The target is a carboxypeptidase regulatory-like domain-containing protein from Xanthomonadaceae.

Target sequence: MKRYAIALATAASLFAVNANAQQASGNLMGEAQAGDKIAVTSTTTGFHREITAEEAGKFSIRRLPTGTYIVDVTHADGSKEKPRQIVIQVGTTARLK

Starting nanobody binder, numbered sequentially along the chain: DVQLVESGGGLVQPGGSLRLSCAASGRTVSTNNMGWFRQAPGKEREFVVAIITEDLILDAVSLEGRFTISRDNAKNTVYLQINSLRPEDTAVYYCASYSGPGPDFSDGEQAYEYWGQGTLVTVSS

Here is the predicted structure of the unmutated complex.
């Protein structure tokens, strides 16, 4: 199970399933404008992830390791929202307005 | 002296909806982390949903978005809207409050300082 899952996880890293990592993860959801860059950085481990919202509407960053994060949003025109702190708990969705 | 008083529990049919209320005193719901937990018979208490800030809500993925939290600052009250009720939602529902400076939610219920006495929701099978 783990060995073929590891090979599949490499090929499917965009939405990959790592059996043990998924138990210690949660999701972030929120609203974005088109072209927004949404970056999350763990305050304890330095884990970093960034996405760009292609369209206005809801965004989702799934399977974030648990912990406290700073969320930075940069708009397409270069302006930035005030950084916000969130928490990711196992089995939860953090919904940021 | 902080008090949280839940109300609105009762017997409902599967597929129905119910709104629970949590009236707070000694603590302002608009400036504190407010959450809902539940405990089914024979099970550990589990997290349902919480308002952390005006801009941040956490909910349990396993509940599939059927549980919505809101608050009425003028009444110093938080609400839990439960939709599409299922027999497994049968539990005592607790309102809880946490006064920390931000979203420090790492230990779940252990982060919460104040708890109500609970209100029973029974979903008939």
């Amino acid at each position: 199970m783990k060995r073929y899952a590891i090979a599949l996880a490499t090929a499917a890293s965009l939405f990959a399933v790592n059996a043990n990592a998924q138990q210690a993860s949660g999701n972030l959801m929120g609203e974005a404008q088109a072209g927004d860059k949404i970056a999350v950085t763990s305050t304890t481990t330095g884990f970093h992830r960034e996405i760009t919202a292609e369209e206005a509407g809801k965004f989702s960053i799934r399977r974030l390791p648990t912990g406290t994060y700073i969320v930075d949003v940069t708009h397409a025109d270069g302006s930035k929202e005030k950084p916000r702190q969130i928490v990711i708990q196992v089995g939860t969705t953090a919904r940021l307005k | 002296d902080v008090q949280l008083v839940e109300s609105g529990g009762g017997l409902v049919q599967p597929g129905g909806s119910l709104r629970l209320s949590c009236a707070a005193s000694g603590r302002t719901v608009s400036t504190n982390n407010m959450g809902w937990f539940r405990q089914a018979p024979g099970k550990e208490r589990e997290f349902v949903v919480a308002i952390i800030t005006e801009d941040l809500i956490l909910d349990a993925v396993s509940l599939e978005g059927r549980f919505t939290i809101s608050r009425d600052n003028a009444k110093n009250t938080v609400y839990l809207q439960i939709n599409s009720l299922r027999p497994e939602d049968t539990a005592v529902y607790y309102c809880a409050s946490y006064s920390g400076p931000g979203p420090d939610f790492s230990d779940g219920e252990q982060a919460y300082e104040y708890w109500g006495q609970g209100t029973l929701v029974t979903v008939s099978s």

All structures and binding outcomes here are computed predictions, and none has been measured in an experiment.

## Position 107

What happens when the binder's CDR3 changes from aspartate 107 to histidine?

Prediction: The modelled interface is about as good as before, so the starting design stays. Asp107 only grazes target Gln89, whereas His107 hydrogen-bonds to it and rests against target Gln89, Val90 and Thr92. Binder Leu58 meanwhile loses contact with target Val87, which may offset these additions.

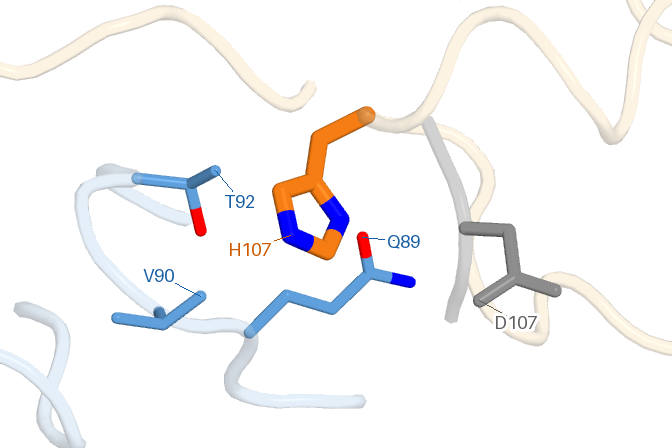
Binder aspartate 107 to histidine, with the old binder overlaid on the new pose, the old side chain gray, the new one orange and target Gln89, Val90 and Thr92 blue. Here and below, any dashes link polar atoms that lie close in one sampled model; the text goes by what most predictions agree on, which may be fewer bonds.

## Positions 55 and 107

What if aspartate 107 to histidine comes with aspartate 55 to tyrosine, in CDR2?

Prediction: A large predicted gain makes this candidate the best design so far. Tyr55 keeps the backbone hydrogen bond with target Lys97, adds one to the backbone of target Gln85, and lies against target Arg84 and Leu96. His107 repeats its earlier contacts, and binder Ile57 now touches target Lys97. Since histidine alone changes little, the gain probably comes from tyrosine, whose ring can cover nonpolar surface while its hydroxyl reaches a polar partner.

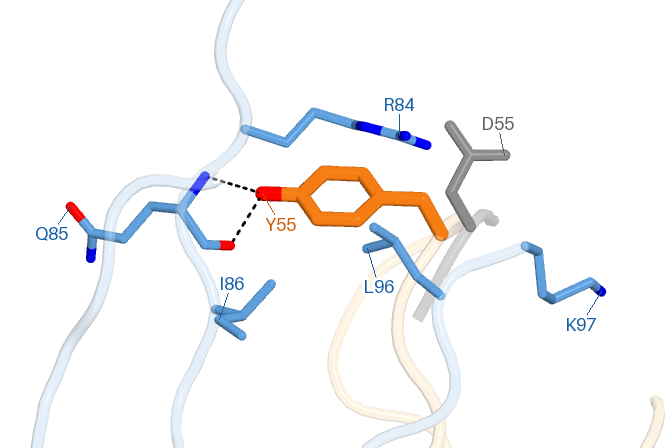
Binder aspartate 55 to tyrosine, beside target Arg84, Gln85, Leu96 and Lys97.

## Positions 55 and 106

How does this design respond to tyrosine 55 to arginine plus serine 106 to arginine, in CDR3?

Prediction: The pair is expected to hurt greatly. The binder can no longer be placed reliably, so its new contacts are unknown. Ser106 had only brushed target Gln89, while Tyr55 had more to lose. A positive charge near target Arg84 may be unwelcome, but either substitution could be responsible.

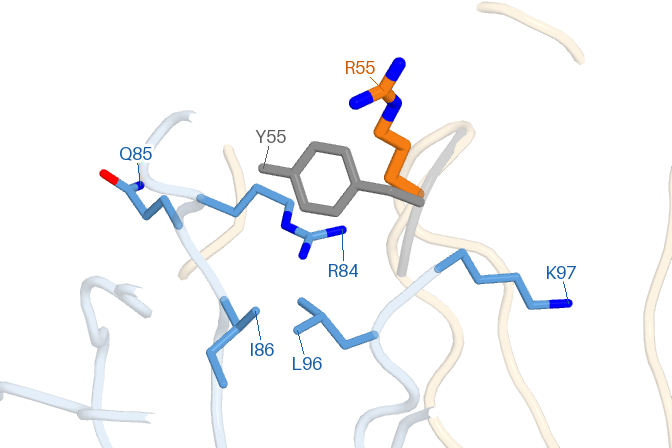
Binder tyrosine 55 to arginine, with target Arg84, Gln85, Leu96 and Lys97.

## Glutamate at 55

What about a negative charge, with tyrosine 55 to glutamate?

Prediction: The modelled interface deteriorates. Glu55 forms a salt bridge with target Arg84 and retains the backbone bond with target Lys97. However, the ring's packing and the hydrogen bond to target Gln85 disappear, and the charge pair apparently cannot make up for them.

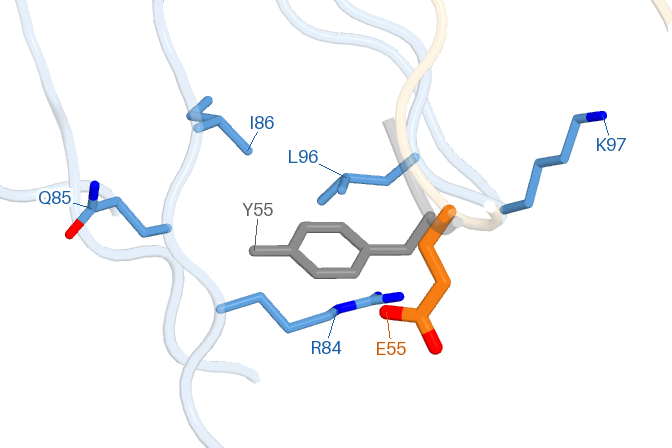
Binder tyrosine 55 to glutamate, near target Arg84, Gln85, Leu96 and Lys97.

## Glutamine at 55

How does the neutral counterpart, tyrosine 55 to glutamine, fare?

Prediction: This brings a large predicted loss. Gln55 keeps only the backbone bond with target Lys97. Binder Ile57 loses its packing with target Lys97, and binder Leu58 with target Val87 and Ala94, although binder Pro103 gains contact with Val87. With neither a ring nor a salt bridge, position 55 seems to anchor CDR2 poorly.

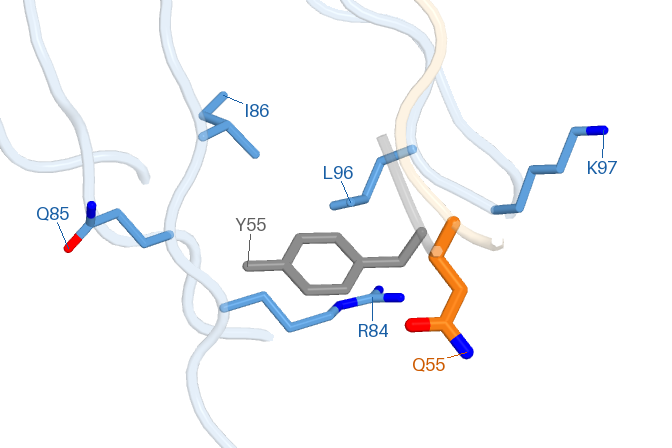
Binder tyrosine 55 to glutamine, alongside target Arg84, Gln85, Leu96 and Lys97.

## Position 58

What does leucine 58 to threonine do in CDR2?

Prediction: It is expected to hurt badly. Leu58 spans target Val87, Gln89 and Ala94, while Thr58 touches only target Thr92. The shorter, more polar side chain probably cannot cover the hydrophobic patch formed by the valine and alanine.

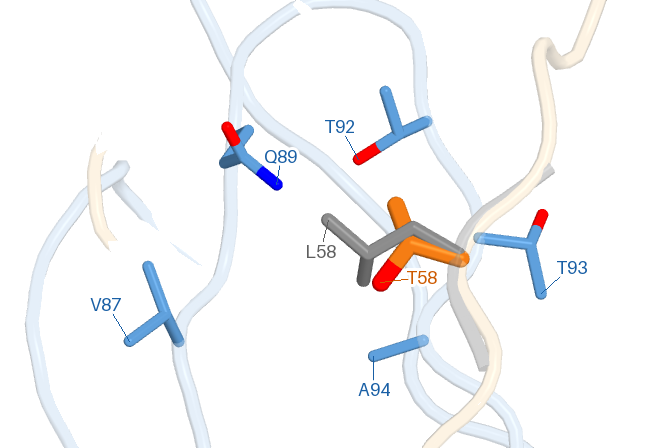
Binder leucine 58 to threonine, with target Val87, Gln89, Thr92 and Ala94.

## Positions 55 and 105

What follows from tyrosine 55 to arginine together with phenylalanine 105 to leucine, in CDR3?

Prediction: The predicted loss is large, and no dependable binding arrangement emerges. Phe105 had only skimmed target Gln89. Both candidates carrying Arg55 fare this way, which casts suspicion on replacing the tyrosine, though neither isolates that substitution.

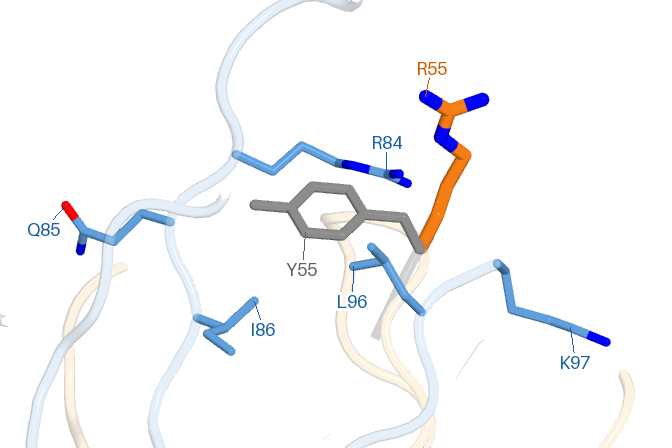
Binder tyrosine 55 to arginine, shown with target Arg84, Gln85, Leu96 and Lys97.

## Positions 58 and 59

What if CDR2 takes both leucine 58 to phenylalanine and aspartate 59 to tyrosine?

Prediction: The modelled interface deteriorates sharply, leaving the binder's position uncertain. Leu58 had fitted against target Val87, Gln89 and Ala94, and Asp59 had formed a salt bridge with target Arg95. The rings may crowd the site, and tyrosine lacks the charge, but these effects cannot be separated.

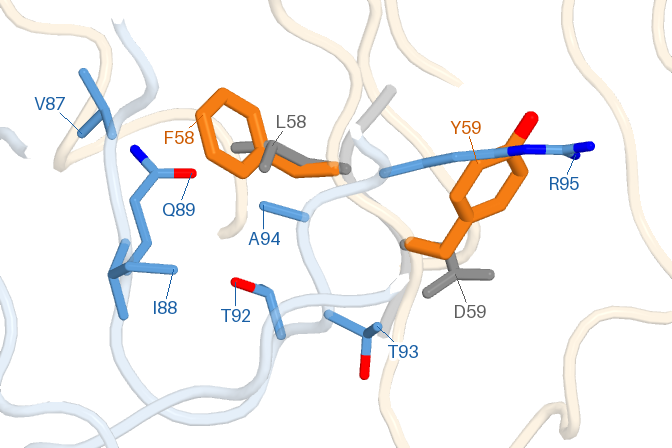
Binder leucine 58 to phenylalanine and aspartate 59 to tyrosine, with target Val87, Gln89, Thr93, Ala94 and Arg95.

## Positions 59 and 107

How does aspartate 59 to tyrosine fare alongside histidine 107 to lysine?

Prediction: Together they are expected to hurt severely. Tyr59 preserves the backbone bond with target Thr93 and still leans on target Arg95, but the salt bridge is gone. Lys107 finds no lasting partner, giving up histidine's contacts with target Gln89, Val90 and Thr92. Both losses may contribute.

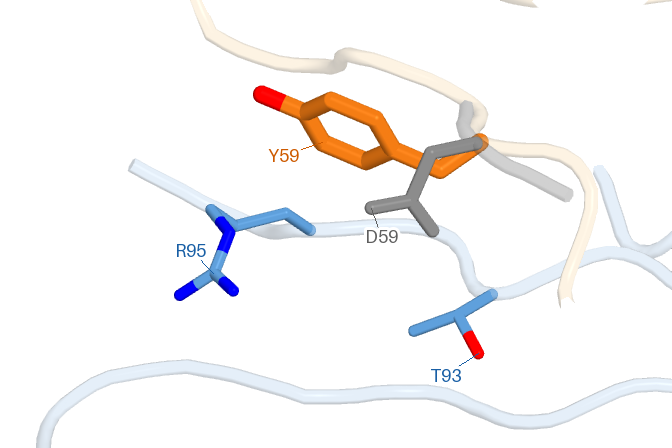
Binder aspartate 59 to tyrosine, beside target Thr93 and Arg95.

## Position 57

What is the effect of isoleucine 57 to threonine, in CDR2?

Prediction: The modelled interface improves, and Thr57 joins Tyr55 and His107 in the best design so far. The backbone bond with target Arg95 remains, while packing against target Lys97 is lost, so the contacts do not explain the gain. Threonine may offer the same strand-favoring branched shape with a polarity better suited to these charged neighbors.

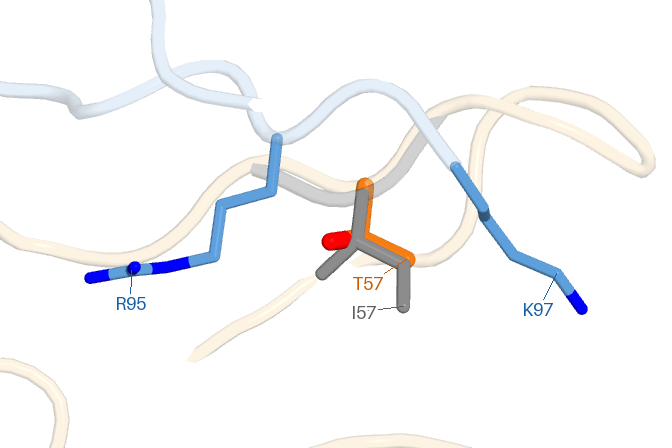
Binder isoleucine 57 to threonine, near target Arg95 and Lys97.

## Leucine at 55, isoleucine at 57

What comes of tyrosine 55 to leucine combined with threonine 57 to isoleucine?

Prediction: A large predicted loss follows, with no trustworthy placement of the binder. Restoring Ile57 undoes the previous gain. Leucine also lacks the ring and hydroxyl of Tyr55, which had engaged target Arg84, Gln85 and Leu96, so hydrophobicity alone may be insufficient there.

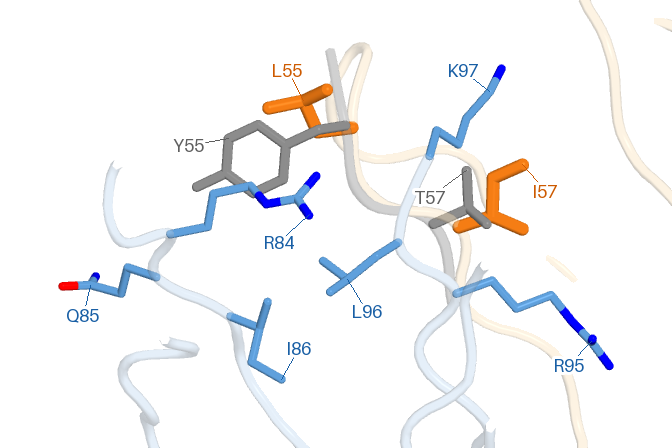
Binder tyrosine 55 to leucine and threonine 57 to isoleucine, with target Arg84, Gln85, Arg95, Leu96 and Lys97.

## Position 59

How does the design take aspartate 59 to asparagine?

Prediction: This substitution is expected to hurt greatly. Asn59 is nearly the same size and maintains both the backbone bond with target Thr93 and the packing against target Arg95. Only the salt bridge with Arg95 disappears, strongly suggesting that the negative charge matters. The candidates carrying Tyr59 fit that reading.

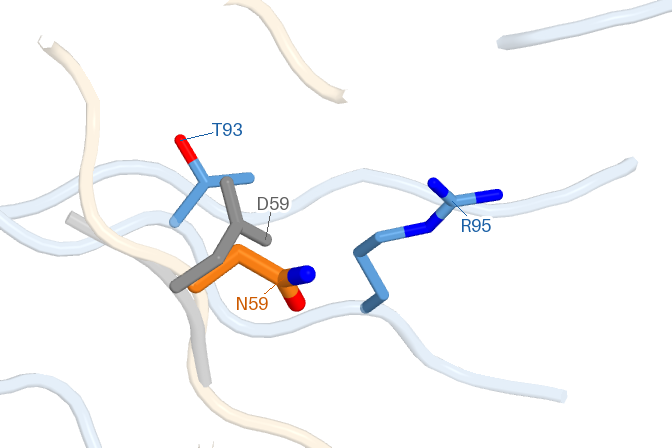
Binder aspartate 59 to asparagine, next to target Thr93 and Arg95.

## Aspartate at 55, tyrosine at 57

What if the tyrosine moves, through tyrosine 55 to aspartate and threonine 57 to tyrosine?

Prediction: The modelled interface deteriorates greatly. Both positions keep their backbone bonds, and Tyr57 adds packing against target Arg95. Asp55, however, loses the contacts with target Arg84, Gln85 and Leu96. A ring at 57 apparently cannot stand in for one at 55.

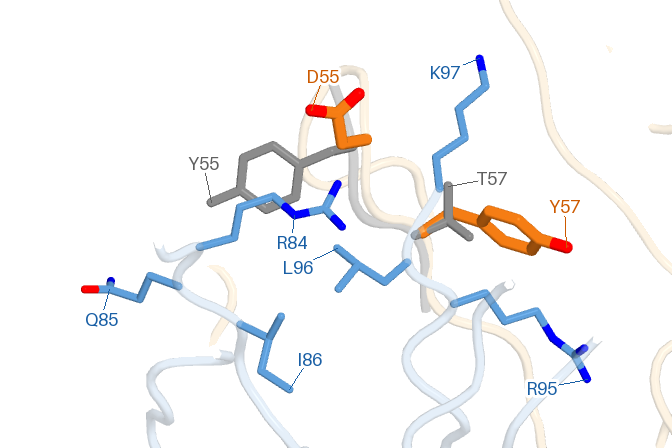
Binder tyrosine 55 to aspartate and threonine 57 to tyrosine, with target Arg84, Gln85, Arg95, Leu96 and Lys97.

## Positions 54 and 103

What do glutamate 54 to valine, in CDR2, and proline 103 to glutamine, in CDR3, do together?

Prediction: They produce a large predicted loss. Glu54 had lightly touched target Lys97, while Pro103 had rested on target Val87 and hydrogen-bonded through its backbone to target Gln89. Neither replacement holds a steady contact. Losing proline's rigidity or the negative charge near the lysine could each play a part.

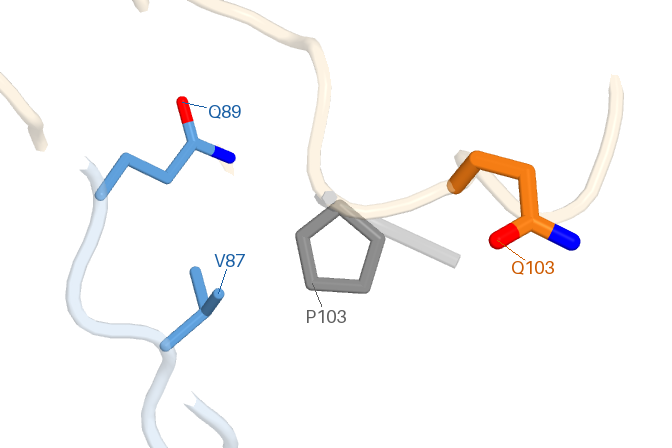
Binder proline 103 to glutamine, with target Val87 and Gln89.

## Positions 100 and 106

What happens with glycine 100 to arginine and serine 106 to proline, both in CDR3?

Prediction: The pair is expected to help, and both enter the best design so far. Pro106 trades serine's hydrogen bond to target Gln89 for packing against target Gln89 and Thr92. The backbones of binder Pro103, Asp104 and His107 lose their bonds to Gln89, while His107 gains one to the backbone of target Val90. Position 100 has no persistent target contact before or after. The loop seems to settle differently, and either substitution could drive that.

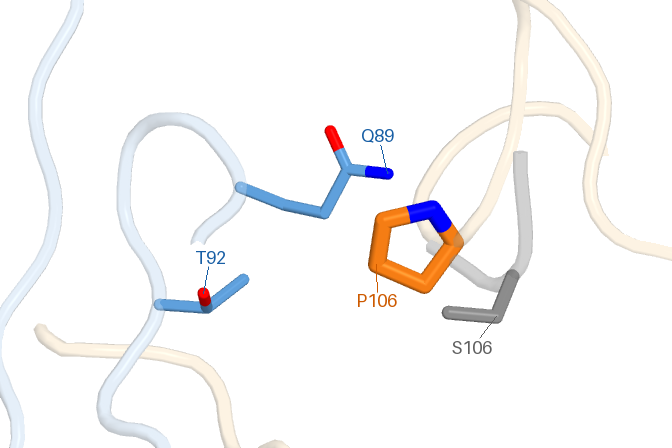
Binder serine 106 to proline, beside target Gln89 and Thr92.

## Position 58 in a new setting

With CDR3 altered, what does leucine 58 to threonine do now?

Prediction: The predicted loss is again large, and this time the binder cannot be positioned with confidence. Leu58 had been lying against target Gln89 and Ala94. The same outcome in both settings suggests that leucine's reach and nonpolar surface are important.

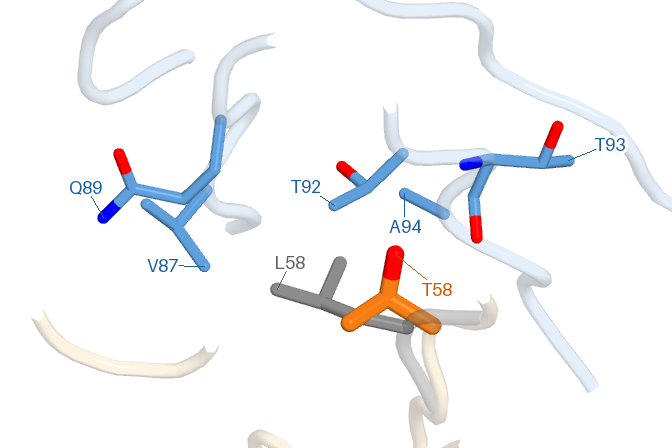
Binder leucine 58 to threonine, overlaid on the earlier design's pose, with target Val87, Gln89, Thr92 and Ala94.

## The overall best design

Which candidate comes out ahead?

It carries aspartate 55 to tyrosine, isoleucine 57 to threonine, glycine 100 to arginine, serine 106 to proline and aspartate 107 to histidine. Its interface is confidently modelled, with a large predicted gain over the start.

Final sequence: DVQLVESGGGLVQPGGSLRLSCAASGRTVSTNNMGWFRQAPGKEREFVVAIITEYLTLDAVSLEGRFTISRDNAKNTVYLQINSLRPEDTAVYYCASYSRPGPDFPHGEQAYEYWGQGTLVTVSS

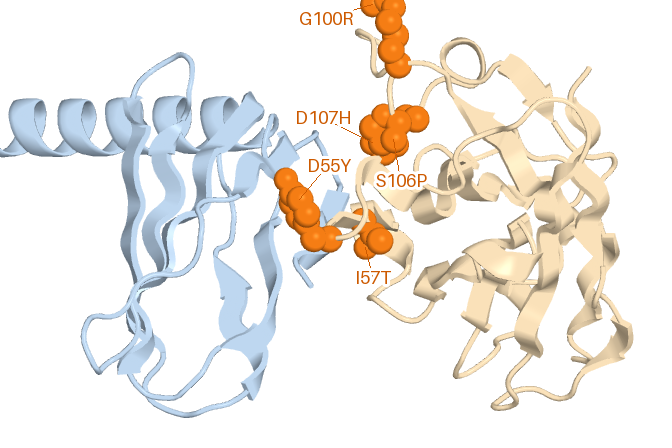
The whole final complex, with the target pale blue, the binder pale orange and side chains that differ from the start as orange spheres.

## Lessons for design

What does this target want from a binder?

The predictions favor backbone pairing along a target strand and its flanking loop residues: binder Tyr55, Thr57, Asp59 and framework Val61 bond with target Lys97, Arg95, Thr93 and Gly91, respectively.

Along that stretch of the binder, they favor tyrosine at 55 for packing and hydrogen bonding, leucine at 58 against target Ala94, and a negative charge at 59 facing target Arg95. Threonine is preferred to isoleucine at 57. Binder Leu56 covers target Ile86, Ala94 and Leu96, though it, like Val61, is never varied. In CDR3, Pro106 and His107 meet the target from Gln89 to Thr92, with Pro106 supported only in combination with Arg100.

The predictions argue against glutamate or glutamine at binder position 55, threonine at 58 and asparagine at 59. Arginine, leucine or aspartate at 55, rings at 57 to 59, and replacing Glu54 and Pro103 also look unfavorable, although that evidence comes only from paired substitutions.